# Sequence variants of a minibinder against glutathione transferase

The target is a glutathione transferase from Miridae.

Target sequence: MPSYKLTYFDGRALGEPIRMILTYMGLEFEDNRIDMESWTALQKEIKWGRIPVLEIDGKEMYQSRAIMRYLAKQAKLAGDNDWEAYEIDCAAGTVGDLIDLYRSMWKLSDEKTKEEWEKKLLDEFIPSFMKNWDEQAKNTGFLANGKLSWADLYLHGWVETLEVLMGKEIVNEYPNLKLGREKVHATPGIKEWLAKRPKTVY

Starting binder sequence: QKKLTELEKLQKKQAEKFLKWLEKVVKEDEDDDDDDEESEYFKSLIKKIAKLLEQGNYDKAAKFVFRYQLDNVMG

All structures and all effects of mutation described here are computed predictions, not measurements.

## 1. Variant E6→A/W21→R

With E6→A/W21→R, predicted affinity falls sharply relative to the starting design, which remains the reference. Binder W21, in helix 1, originally lies against target M36 and E37, whereas binder E6 has no stable contact. The variant cannot be placed reliably on the target. Loss of the aromatic surface covering the methionine is a likely cause, although the mutations are not tested separately.

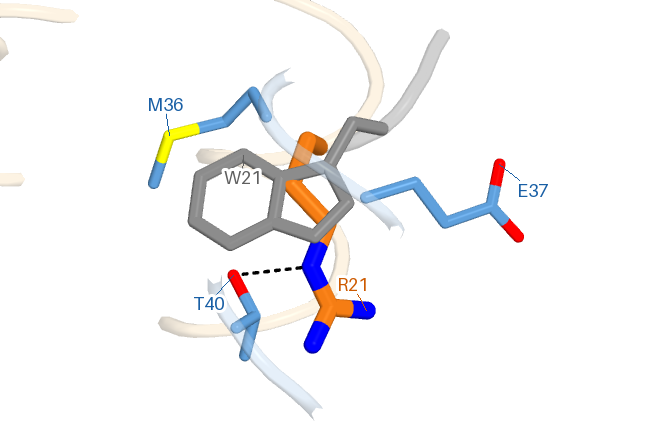
Binder W21→R beside target M36, E37 and T40, with the old side chain in gray, the new one in orange and target residues in blue. Only one of the repeated predictions is pictured each time, with dashes for its possible hydrogen bonds; the discussion ignores those that don't recur across predictions.

## 2. Variant Q11→S/R67→L/Q69→N

Q11→S/R67→L/Q69→N ranks lower and is not retained. In helix 1, the short S11 only grazes target V201, and binder Q14 loses that contact. In helix 3, N69 keeps the hydrogen bond to target Y202 but no longer reaches M36, while binder L67 rests against target Y102 and W106. Shortening the glutamines may cost more packing than the leucine adds.

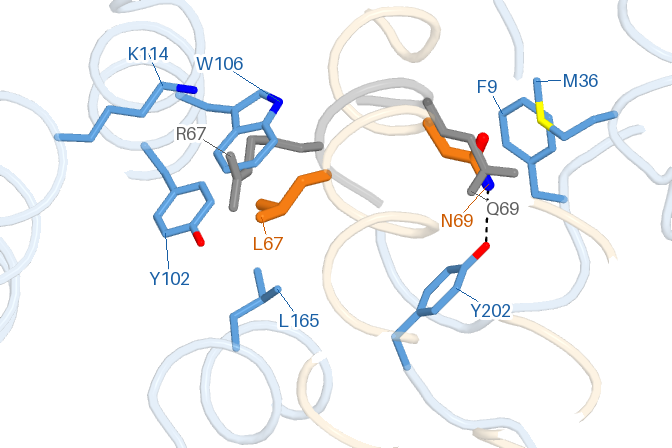
Binder Q69→N and R67→L with target F9, M36, Y102, W106 and Y202.

## 3. Variant K17→Q/F18→L

K17→Q/F18→L is computed to be unfavorable, so the reference stands. Neutral Q17 gives up the salt bridge to target D35, and binder L18 scarcely reaches target M36, which the phenylalanine ring covered. Either loss could loosen helix 1, and new contacts elsewhere apparently do not compensate.

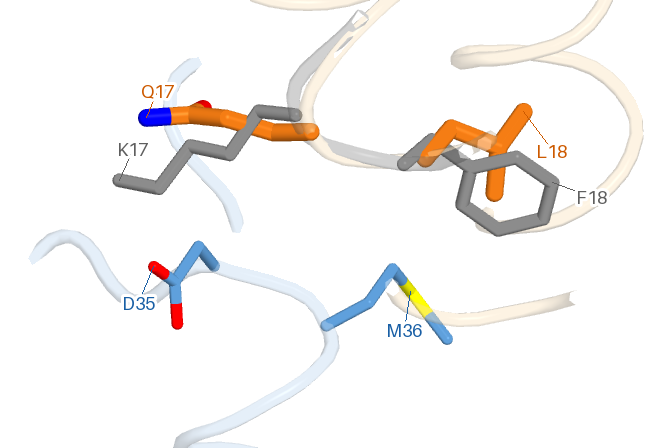
Binder K17→Q and F18→L with target D35 and M36.

## 4. Variant F18→Y/R67→L/V73→L

Predicted affinity decreases with F18→Y/R67→L/V73→L, and the variant is dropped. Binder Y18 preserves the contact with target M36, and L67 again meets target Y102 and W106. Binder V73 fits against target F9, W39 and I51, whereas leucine shifts to target Y8 and forms a backbone hydrogen bond with I51. Leucine may be too large for the valine's site, though its effect is not isolated.

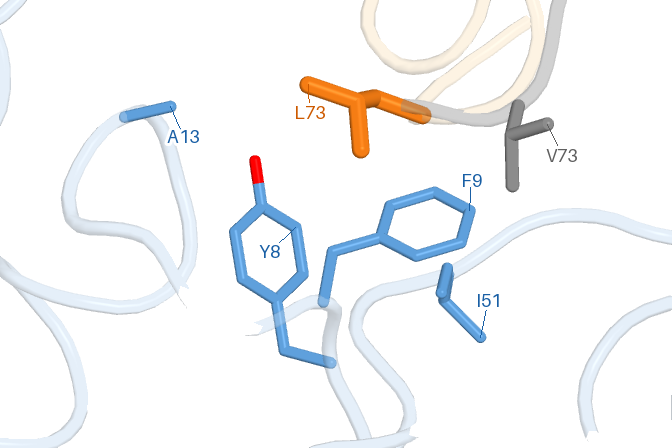
Binder V73→L, with the old binder overlaid on the new pose, near target Y8, F9, A13 and I51.

## 5. Variant E6→D/L10→I/Q69→E

E6→D/L10→I/Q69→E ranks below the reference and is set aside. Binder I10 keeps contact with target K199 but not T200. Binder E69 reproduces the glutamine's contacts, yet places a charge beside nonpolar target F9 and M36, where shedding water could be costly. Binder K63 also loses its hold on target L165, so several explanations remain open.

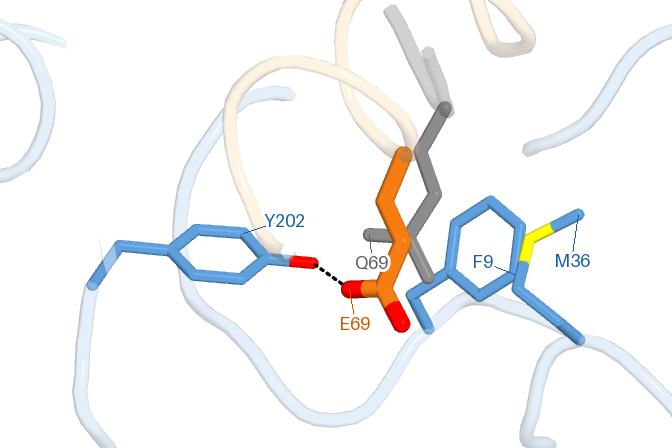
Binder Q69→E with target F9, M36 and Y202.

## 6. Variant Q69→I/M74→L

The pair Q69→I/M74→L lowers predicted affinity and is not kept. Binder I69 still touches target F9 and M36 but cannot hydrogen-bond to Y202 through its side chain. In the binder's terminal loop, M74 lies against target Y8 and F9 and bonds through its backbone to R50. Leucine exchanges these interactions for a backbone hydrogen bond to target R103, suggesting that flexible, unbranched methionine better fits the aromatic surface.

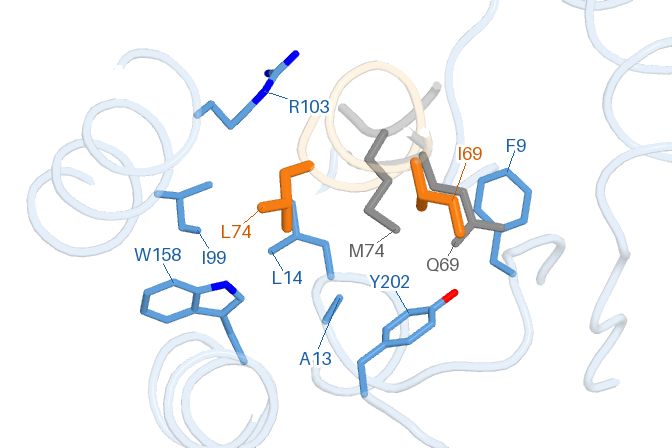
Binder M74→L and Q69→I with target F9, L14, I99, R103 and Y202.

## 7. Variant R67→D/Q69→M

R67→D/Q69→M is computed to be roughly neutral, leaving the reference in place. Binder D67 removes a positive charge near target K114, keeps contact with W106 and hydrogen-bonds to Y102. Binder M69 stays against target F9 and M36 without bonding to Y202. Either that bond is dispensable or gains elsewhere offset its loss.

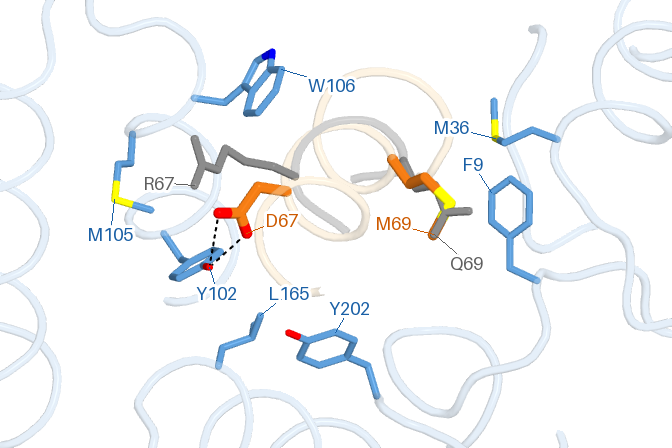
Binder R67→D and Q69→M with target F9, M36, Y102, W106 and Y202.

## 8. Variant Q14→Y/R67→M/N72→K

Predicted affinity is essentially unchanged by Q14→Y/R67→M/N72→K, which is not adopted. Binder Y14 extends beyond target V201 to Y202, and binder M67 spreads across target Y102, M105 and W106. Binder position 72 stays peripheral. Losses elsewhere, including the contact of binder Y68 with target M36, may balance the added nonpolar packing.

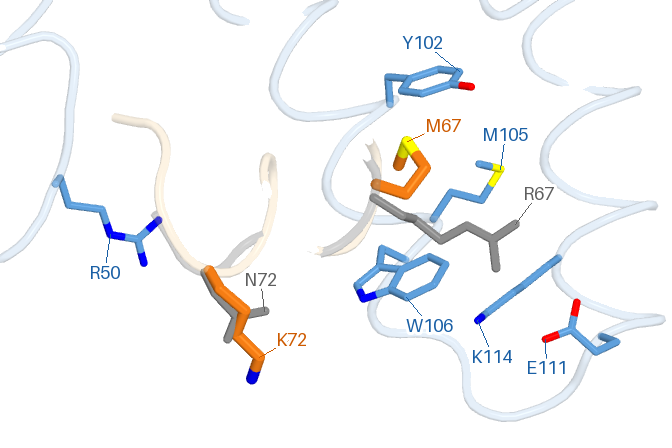
Binder R67→M and N72→K with target R50, Y102, M105, W106 and K114.

## 9. Variant R67→L/N72→Y

R67→L/N72→Y ranks about level with the reference and does not replace it. Binder L67 contacts target Y102 and W106, while binder Y72, like the asparagine, only brushes target G49 and R50. New hydrogen bonds from binder G75 to target S64 bring no evident benefit. Leucine appears tolerated at position 67, which points toward the accompanying mutations as the liabilities in variants 2 and 4.

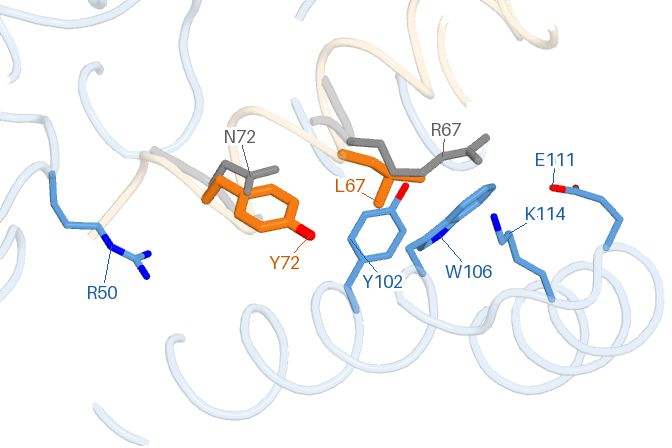
Binder N72→Y and R67→L with target R50, Y102, W106 and K114.

## 10. Variant R67→N/V73→A

With R67→N/V73→A, predicted affinity increases, and this variant becomes the reference. Binder N67 hydrogen-bonds to target Y102 and sits against W106 without arginine's positive charge near K114. Binder A73 retains target F9 and W39 and gains a backbone-to-backbone hydrogen bond with I51. Binder F64 now meets target W106, and binder K63 forms a salt bridge with target E118, although helix 1 loses contacts along target K199 to V201.

The Y102 bond, the I51 bond and the E118 bridge have each appeared in variants that rank no higher. The benefit may therefore lie in their combination, with alanine small enough to let the backbone approach while its side chain stays seated.

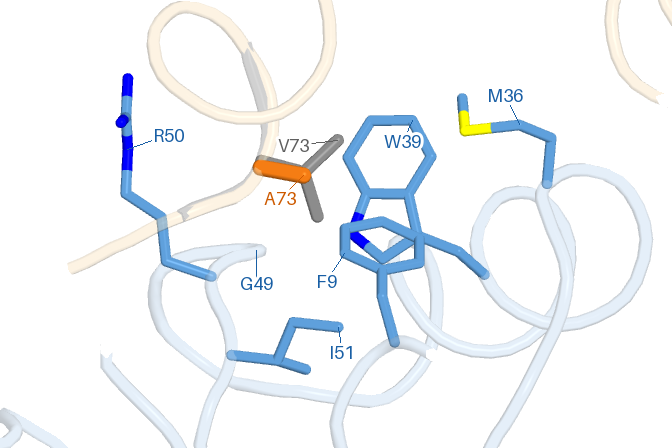
Binder V73→A with target F9, W39, R50 and I51.

## 11. Variant L7→M/V65→I/D71→E

L7→M/V65→I/D71→E is computed to be favorable and is carried forward as the new reference. Binder M7 touches target V201 as leucine did, and binder position 65 remains off the interface. Binder E71 keeps the backbone bond to target R50 and the contact with W106, but loses aspartate's salt bridge to K107. These local changes do not explain the gain. It may reflect restored contacts of binder L10, Q14 and F66 with target K199, V201 and Y102, respectively.

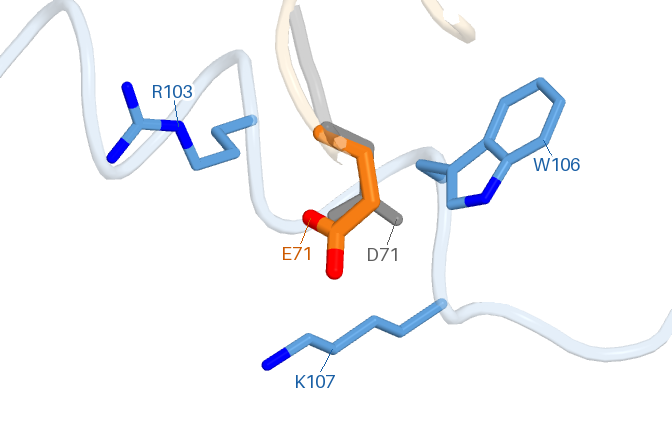
Binder D71→E with target R103, W106 and K107.

## 12. Variant Q11→E/Q14→M

Q11→E/Q14→M has little effect on predicted affinity, and the reference is retained. Both binder positions still contact target V201, and methionine also reaches target Y202. As with tyrosine in variant 8, extra reach from position 14 gives no clear advantage.

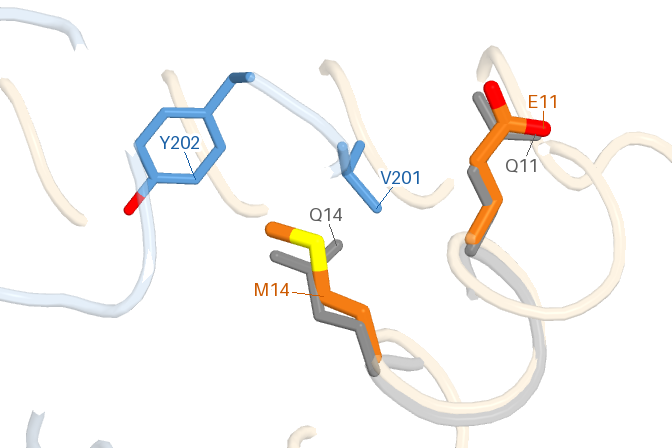
Binder Q14→M and Q11→E with target V201 and Y202.

## 13. Variant V26→A/I46→A/F64→D

The ranking is about the same for V26→A/I46→A/F64→D, which is not carried forward. Binder positions 26 and 46, in helices 1 and 2, have no persistent target contact before or after mutation. Binder D64 gives up most of the phenylalanine's contact with target W106, suggesting that this aromatic pairing contributes little.

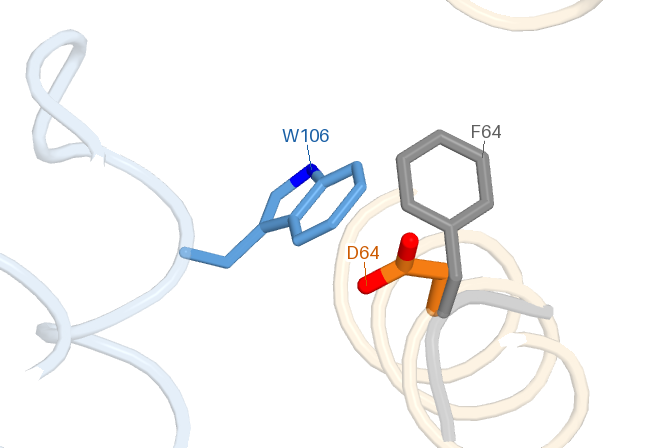
Binder F64→D with target W106.

## 14. Variant L10→V/Y41→F/E71→D

L10→V/Y41→F/E71→D decreases predicted affinity and is discarded. Binder position 10 moves from target K199 to V201, and binder position 41 loses a marginal contact with target W106. Binder D71 recovers the salt bridge to target K107 but leaves W106. Together with variant 11, this is consistent with a preference for the longer glutamate, although neither comparison isolates it.

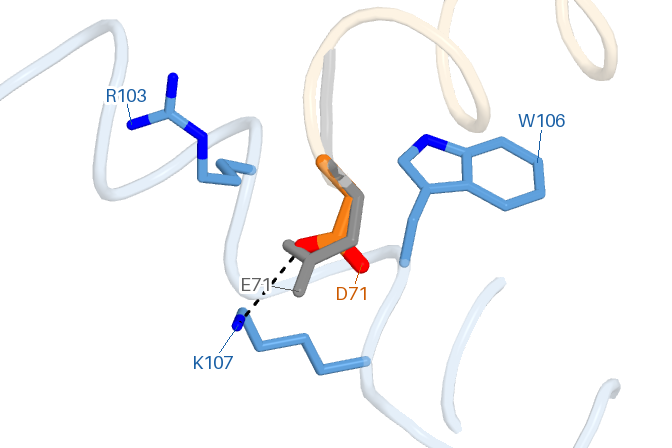
Binder E71→D with target R103, W106 and K107.

## 15. Variant F66→Y/E71→K/M74→W

F66→Y/E71→K/M74→W ranks far lower, and the reference is unchanged. Binder Y66 keeps most of the phenylalanine's contacts but loses target Y102. Binder K71 disengages from target R50 and W106, plausibly repelled by a basic surface that includes R103 and K107. Binder W74 leaves target Y8, F9, R50 and Y202 for R103, perhaps because it is too bulky for the methionine's site. The individual contributions cannot be separated.

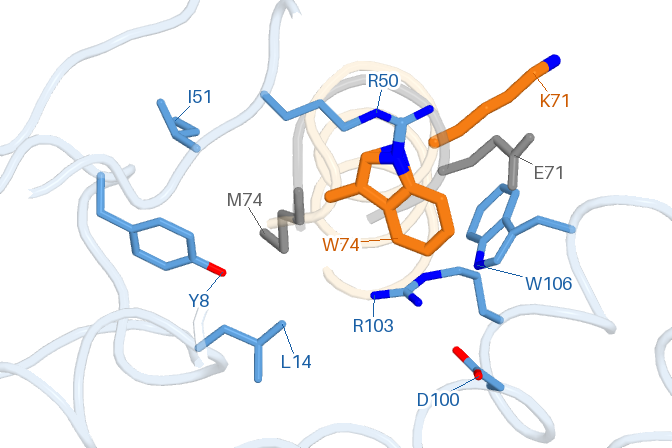
Binder M74→W and E71→K with target Y8, R50, R103 and W106.

## Final design and target preferences

The best design is variant 11, which carries L7→M/V65→I/R67→N/D71→E/V73→A relative to the start. It ranks far higher than the starting design, and its interface is predicted with confidence.

Final binder sequence: QKKLTEMEKLQKKQAEKFLKWLEKVVKEDEDDDDDDEESEYFKSLIKKIAKLLEQGNYDKAAKFIFNYQLENAMG

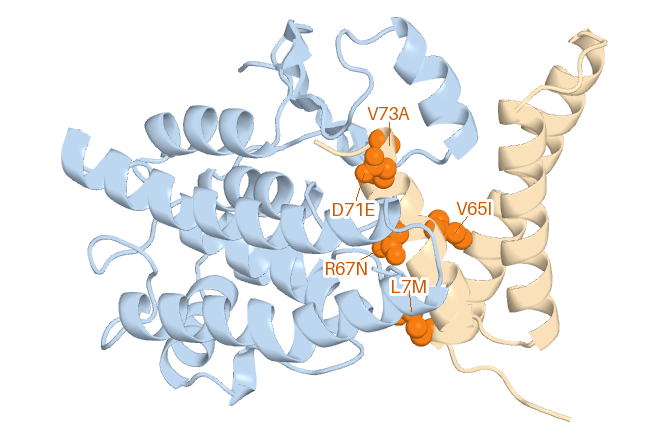
The final complex, with the target in pale blue, the binder in pale orange and side chains that differ from the start as orange spheres.

Because every variant combines mutations, preferences at single positions are inferences. In binder helix 1, the predictions favor aromatic F18 and W21 over target M36, flanked by binder K17 and K24 pairing with target D35 and E37. Binder positions 7, 10, 11 and 14 follow target K199 to V201, where fairly long side chains appear suitable.

Binder helix 3 and the terminal loop carry most of the interface. Here the predictions favor F66 and L70 for nonpolar packing around target Y102, a small neutral hydrogen-bonding residue at 67, and glutamine at 69, with methionine possibly tolerated. They also favor glutamate at 71, alanine at 73, and methionine at 74 against target Y8 and F9. This arrangement accompanies hydrogen bonds from the binder backbone to target R50, I51 and S64. Binder positions 14, 64 and 72 appear permissive.

The predictions disfavor variants that remove the aromatic rings or the K17 salt bridge from binder helix 1, enlarge position 73, replace M74 with leucine or tryptophan, or put a positive charge at 71.